The site on the DUF2622 domain-containing protein from Morganellaceae poses a mixed chemical problem: a binder must cover exposed aromatic and aliphatic side chains while accommodating the acidic and basic residues around them. All structures and binding outcomes here are computed, not measured.

Target sequence: MSEYLVRVEIYDASIEDYEFLHNAMSGIGMYKSLHIQGLDLKALPDGTYFGASLLTAIALRDRVLAISRPLSSDEPSIFVAQVSDWASCLHSLN

Starting minibinder, 64 residues: SLSYLEELEKIAKKLKGRGLELEDPTEFLMGAKSREEARKIVEIFKKIFKEIKKEIEEERKKEQ

Predicted complex (target, then binder):
Amino acid sequence: MSEYLVRVEIYDASIEDYEFLHNAMSGIGMYKSLHIQGLDLKALPDGTYFGASLLTAIALRDRVLAISRPLSSDEPSIFVAQVSDWASCLHSLN
Amino acid sequence: SLSYLEELEKIAKKLKGRGLELEDPTEFLMGAKSREEARKIVEIFKKIFKEIKKEIEEERKKEQ
Repeated sequence: MSEYLVRVEIYDASIEDYEFLHNAMSGIGMYKSLHIQGLDLKALPDGTYFGASLLTAIALRDRVLAISRPLSSDEPSIFVAQVSDWASCLHSLN
Repeated sequence: SLSYLEELEKIAKKLKGRGLELEDPTEFLMGAKSREEARKIVEIFKKIFKEIKKEIEEERKKEQ
């Protein structure tokens, strides 16, 4: 099980398309928020997702592409990085 | 095809009625043969996600 940071940019998408993106990404274990034990739920920057997966970075990217491509007027911009350490300064979702 | 999309919509309605749901469009999108087919899958799952949110909100209001 590896932890990943995923950055996705799509073009000319509607509000409903972004909502679909967030819901579909959560289905592959990639969330736009972070849960830090003892703290409020934190919001990642727009277009940024974090989560754990058994997939390789390439396999995860392929799924992110399949999800995002029909939402975008141009090819999506996708970056998937396996992370071994991270730190944050983020706003609370409430 | 249109029958595939109609089948997905029927499945989503059945699962909603039983408290179950199609939550993950990803494998359907991976299998799509064109951008137009992928977009139709997206529109079906937008409806499914909206129905899921409605069910969750209705359940919370009933539980006080």

Initially, binder helix 2 lies against target F20, A24, I28, A66 and I67. Helix 3 covers target F20, P70 and L71 and forms salt bridges with target E16 and D17. Each mutant is built from, and compared with, the best design so far, called the reference. Residues belong to the binder unless marked as the target's.

Following V42M and K46S, the complex shows severely impaired predicted binding. In the reference, V42 sits against target F20, P70 and L71, while K46, a turn along helix 3, pairs with target D17. The mutant cannot be placed reliably, so crowding by methionine and loss of the salt bridge are only possible explanations.

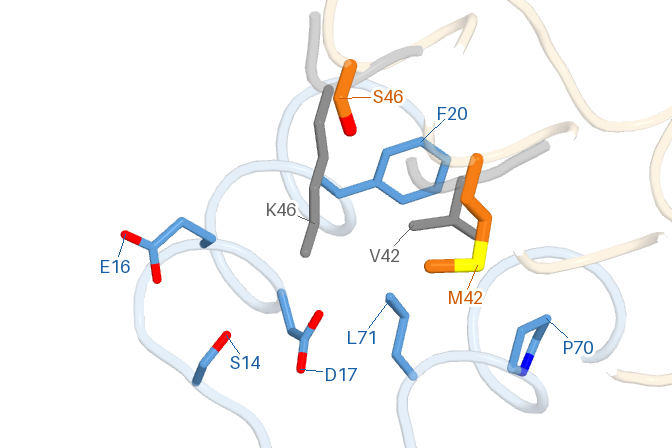
V42M and K46S near target E16, D17, F20, P70 and L71, with old side chains gray, new ones orange and target residues blue. Each close-up shows one of several predicted models, with close polar atoms joined by dashes; the text goes by what most predictions agree on, which may be fewer bonds.

The pair L29I and V42T greatly weakens predicted affinity. On helix 2, I29 keeps target A66 but loses target F20 and I67, while T42 loses target L71. Altered branching at one position and a hydroxyl at the other may each spoil the fit to this nonpolar patch.

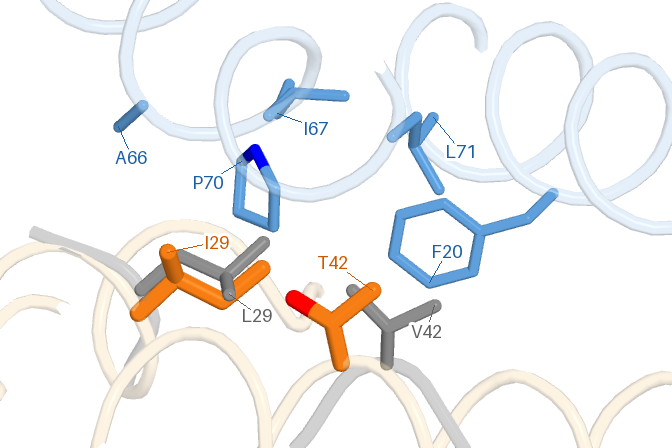
L29I and V42T with target F20, A66, I67, P70 and L71.

When Y4E and P25F are introduced, the modelled complex is tighter. Y4, on helix 1, has no persistent contact, whereas E4 lies on target Y31 and hydrogen-bonds to the backbone of target K32 and S33 and to that serine's side chain. A carboxylate suits such donors, apparently despite the nearby negative charge of target D40. L5 and L8 also join the interface, and F25 touches target F20 and A24 as proline did. Recruiting helix 1 probably explains the gain, although neither mutation is isolated. Both are carried forward.

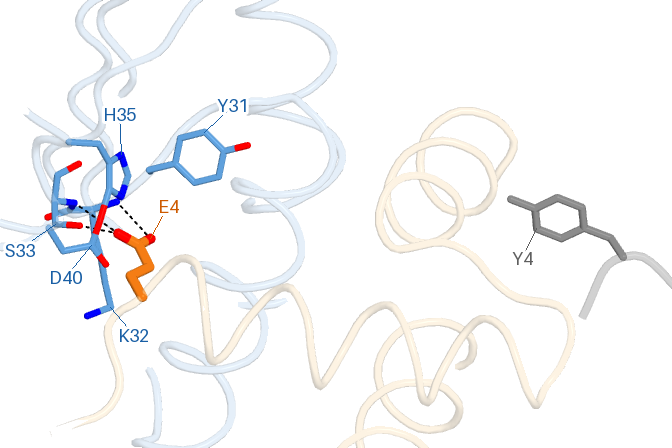
Y4E near target Y31, K32, S33 and D40, with the old binder laid onto the new pose.

Following E4Q and L22V, predicted binding is much poorer. Q4 loses the glutamate's hydrogen bonds and only grazes target L93, while residue 22 on helix 2 shifts from target N23 to target G27. Glutamine has nearly the shape of glutamate, which suggests that the charge matters, though L22V may share the blame.

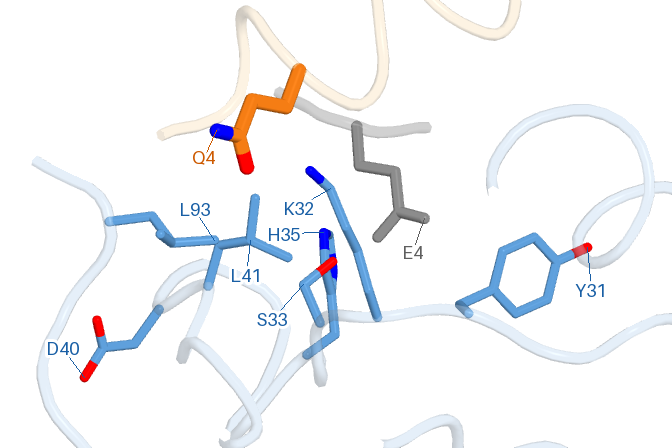
E4Q with target Y31, K32, S33, D40 and L93.

Combining E4D with A38Y sharply lowers expected affinity. No dependable binding arrangement emerges. Aspartate keeps the charge but may be too short to reach the backbone of target K32 and S33, and tyrosine may not fit where A38 on helix 3 meets target P70.

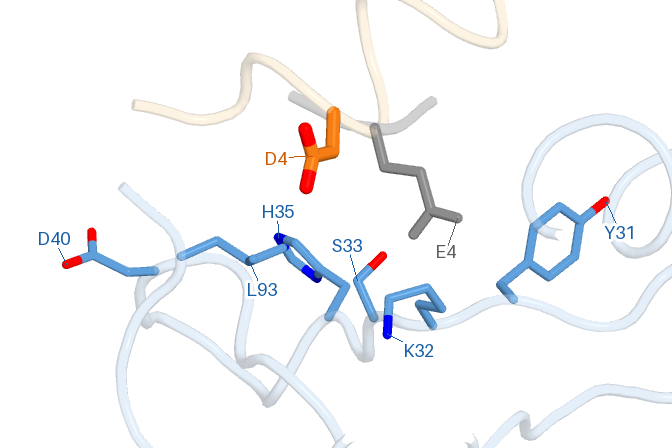
E4D with target Y31, K32, S33 and D40.

When V42D and K53Q are introduced, the predicted complex is far weaker. Its geometry is uncertain, but the reference suggests why: aspartate would bury a charge against target F20, P70 and L71, and glutamine cannot reproduce the salt bridge between K53 on helix 3 and target E19.

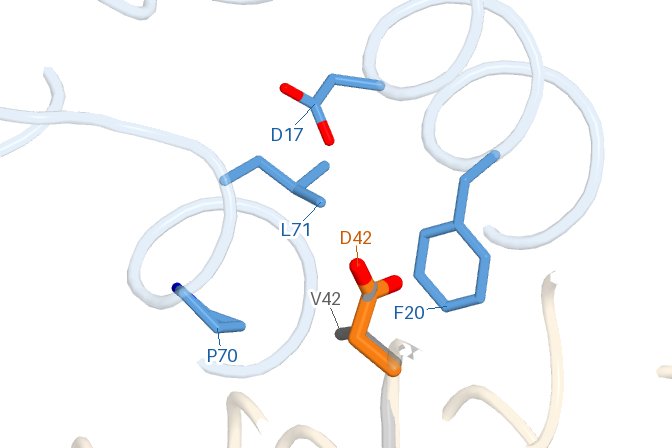
V42D near target D17, F20, P70 and L71, with the mutant laid onto the earlier design's pose.

Following E4R and R39Y, the complex shows impaired computed binding. R4 rests on target L93 and gives up the hydrogen bonds to target K32 and S33, consistent with arginine being unable to replace an acceptor. On helix 3, Y39 touches target P70 as R39 does, so position 4 is the likelier cause.

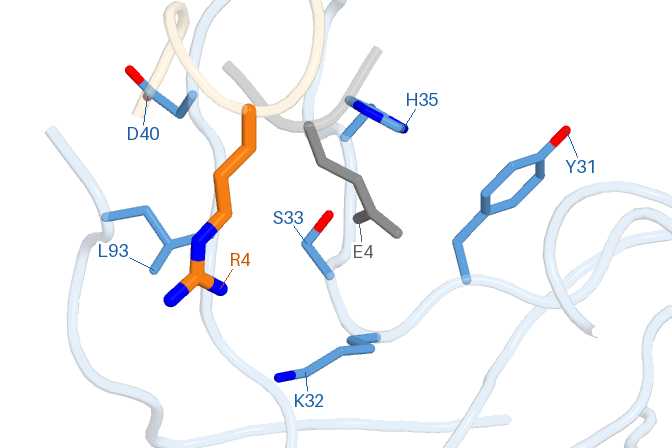
E4R with target Y31, K32, S33, D40 and L93.

Together, S3N and L5F improve predicted affinity. Residue 3, in the loop before helix 1, moves from target D40 to target L41. F5 keeps the leucine's contact with target H35 and adds target Y31 and L41. The broad ring plausibly anchors helix 1 more fully, though N3 may contribute. This mutant becomes the reference.

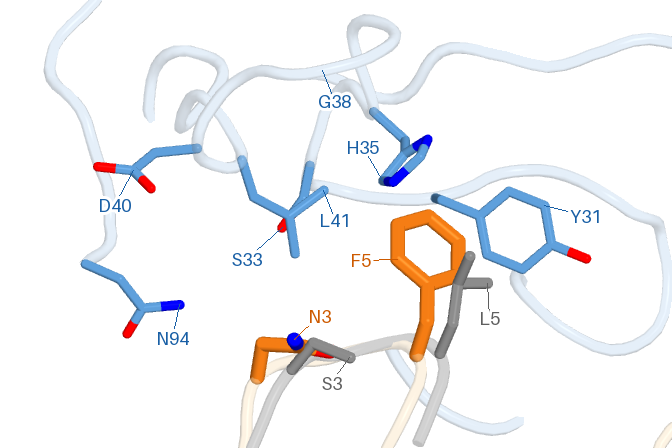
L5F and S3N with target Y31, S33, H35, D40 and L41.

With E23D and K53I in place, the modelled complex is weaker. On helix 2, D23 still touches target G27. I53, however, loses the salt bridge to target E19 and finds no lasting contact in exchange, which points to the missing charge pair as the main cost.

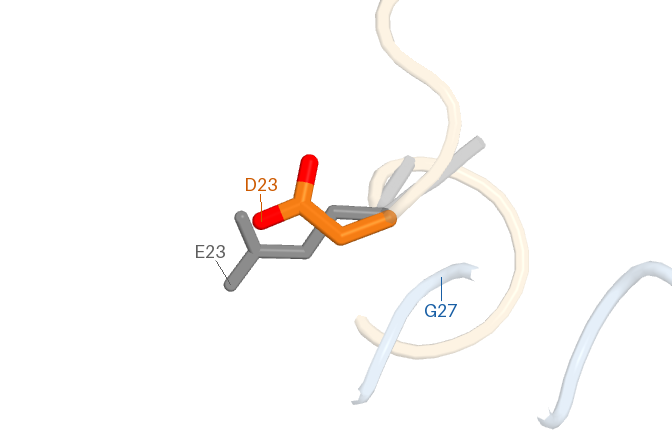
E23D beside target G27.

Following E23S and T26A, predicted binding improves. S23 only brushes target G27, and A26 keeps target R63 and I67 while giving up target I28. Neighbouring E27 regains a salt bridge with target R63 that the starting design had. Smaller side chains may let helix 2 settle more favorably, and both mutations are kept.

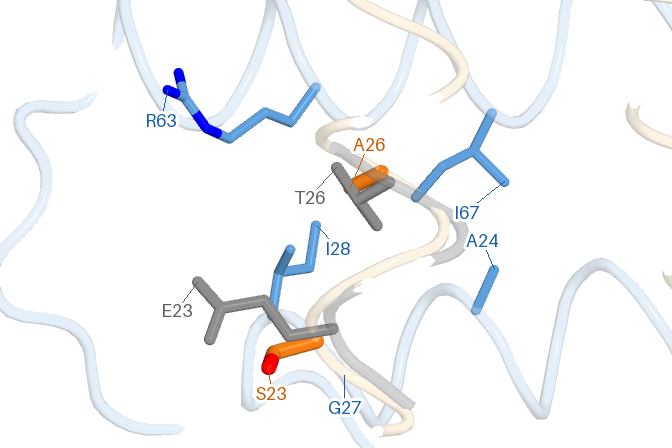
T26A and E23S with target A24, G27, I28, R63 and I67.

Pairing I11M with F49I leaves expected affinity about as it is. Residue 11 on helix 1 hardly reaches target N23 in either form. On helix 3, I49 retains target F20 and N23 and adds target E19. Along helix 2, added F25 packing may offset losses that include the E27 salt bridge. The reference stands.

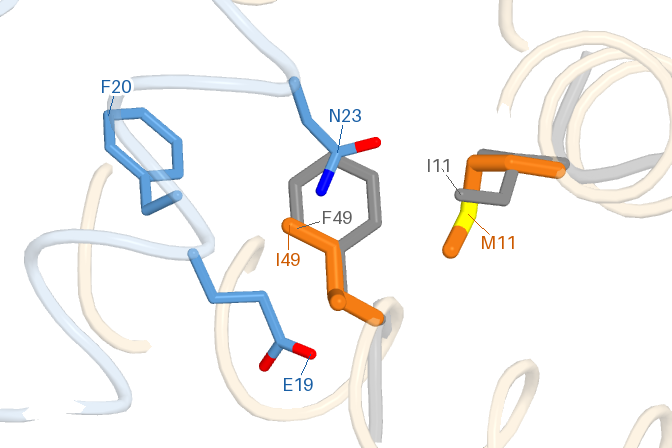
F49I and I11M with target E19, F20 and N23.

When F5W and V42F are introduced, the computed complex is much weaker. W5 holds target Y31 and L41 but loses target S33 and H35. F42 keeps the valine's partners, yet A38 and R39 come off target P70, and L29 off target I67. The larger rings may prop the surfaces apart.

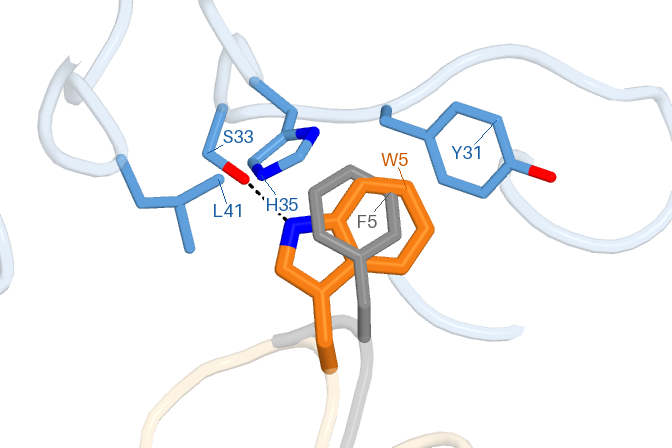
F5W with target Y31, S33, H35 and L41.

Following R35T and F49S, predicted binding is essentially unchanged. On helix 3, T35 loses the arginine's salt bridge to target E75, but also its proximity to positively charged target R69, and these effects may cancel. S49 leaves target F20 and scarcely meets target N23, suggesting that the ring is dispensable, perhaps because F25 now covers target F20. Neither mutation is retained.

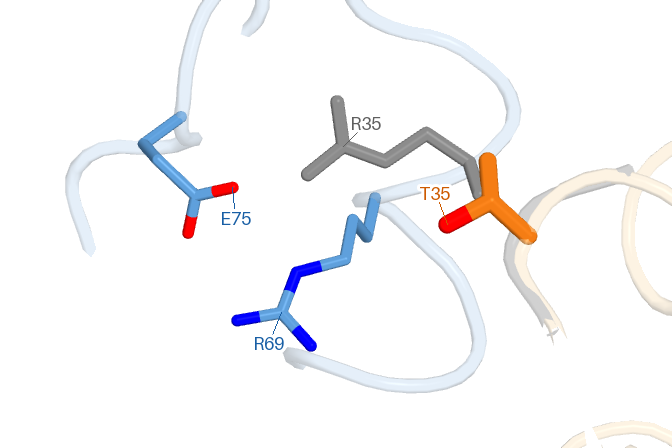
R35T with target R69 and E75.

The combination of I11A and F49D weakens predicted affinity. A11 loses a marginal contact, and D49 trades packing against target F20 and N23 for a hydrogen bond to that asparagine. Since isoleucine and serine are tolerated at 49, the cost may come from a negative charge near target E19 and F20. An effect of A11 on helix 1 is also possible, as F5 loses target H35.

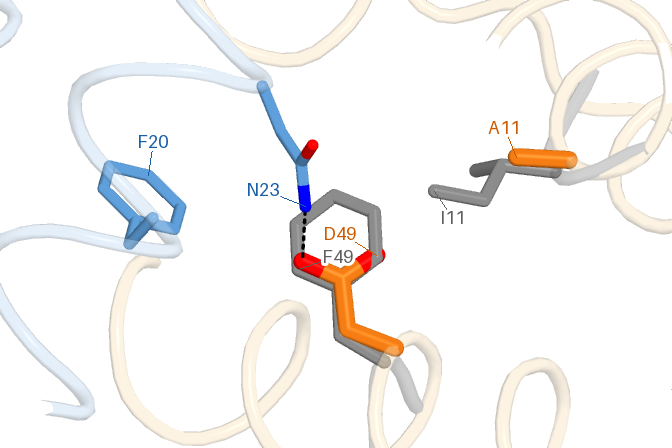
F49D and I11A with target F20 and N23.

When E4W and I11V are introduced, the modelled complex is weaker. W4 lies against target H22, Y31 and K32 without the glutamate's hydrogen bonds, and N3 loses target L41. V11 gives up only a faint contact, so the likelier reading is that aromatic packing cannot replace polar bonding at position 4.

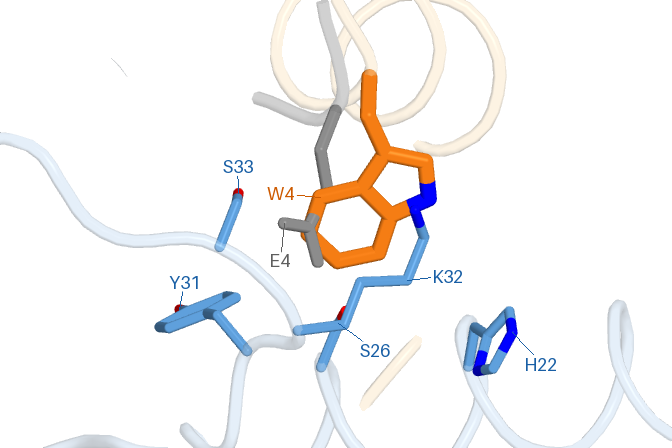
E4W with target H22, Y31, K32 and S33.

Following E4Y and A26V, predicted binding is impaired. Y4 covers target Y31, K32 and S33 and still hydrogen-bonds to the target K32 backbone, but no longer to target S33. V26 reaches target I28, as threonine did, while F45 loses target F20. The missing hydrogen bonds, the added bulk at 26, or both may be responsible.

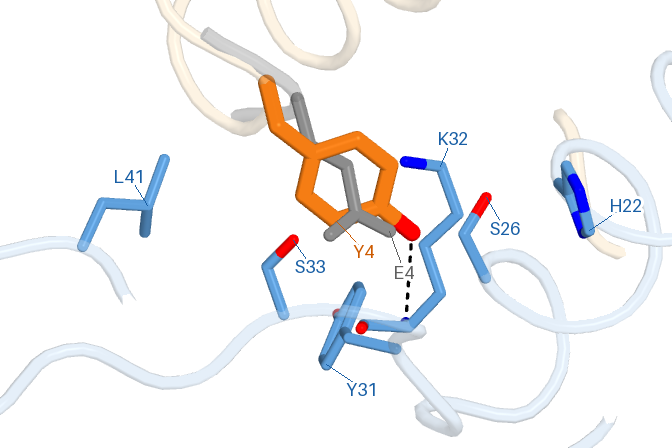
E4Y with target Y31, K32, S33 and L41.

The best design overall carries S3N, Y4E, L5F, E23S, P25F and T26A. It is predicted to bind far better than the starting design, and its interface is modelled with confidence.

Final sequence: SLNEFEELEKIAKKLKGRGLELSDFAEFLMGAKSREEARKIVEIFKKIFKEIKKEIEEERKKEQ

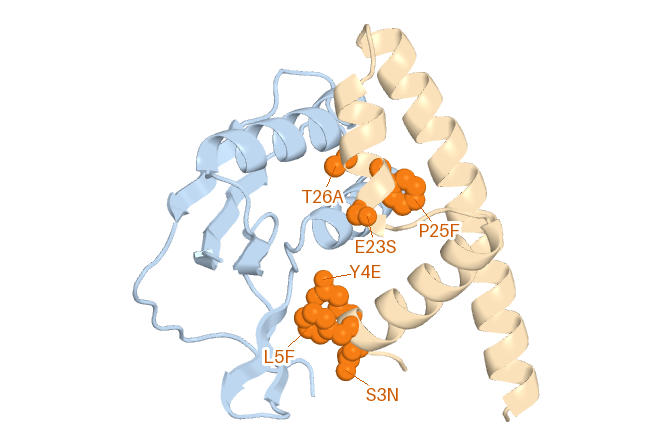
The final complex, with the target pale blue, the binder pale orange and side chains that differ from the start as orange spheres.

The predictions favor a binder that covers the nonpolar patch around target F20, I67, P70 and L71 and also engages target Y31 to H35 through helix 1. Because the mutations come in pairs, preferences at single positions remain inferences. The best supported are glutamate at 4, which hydrogen-bonds to target K32 and S33, and compact, nonpolar valine at 42. Every mutant replacing either is predicted to bind worse. The models also favor phenylalanine at 5 against target Y31, H35 and L41, leucine at 29, and small residues at 23, 26 and 38. At the edges, they favor keeping lysines at 46 and 53 opposite target D17 and E19, with E27 able to reach target R63.

Positions 35 and 49 appear more permissive, although aspartate at 49 is suspect. The changes to avoid, on these predictions, are shortening, neutralizing or reversing the acid at 4, putting bulk, polarity or charge at 42, enlarging the closely fitted residues at 5, 26 and 38, and removing the lysines that face the target's acidic rim.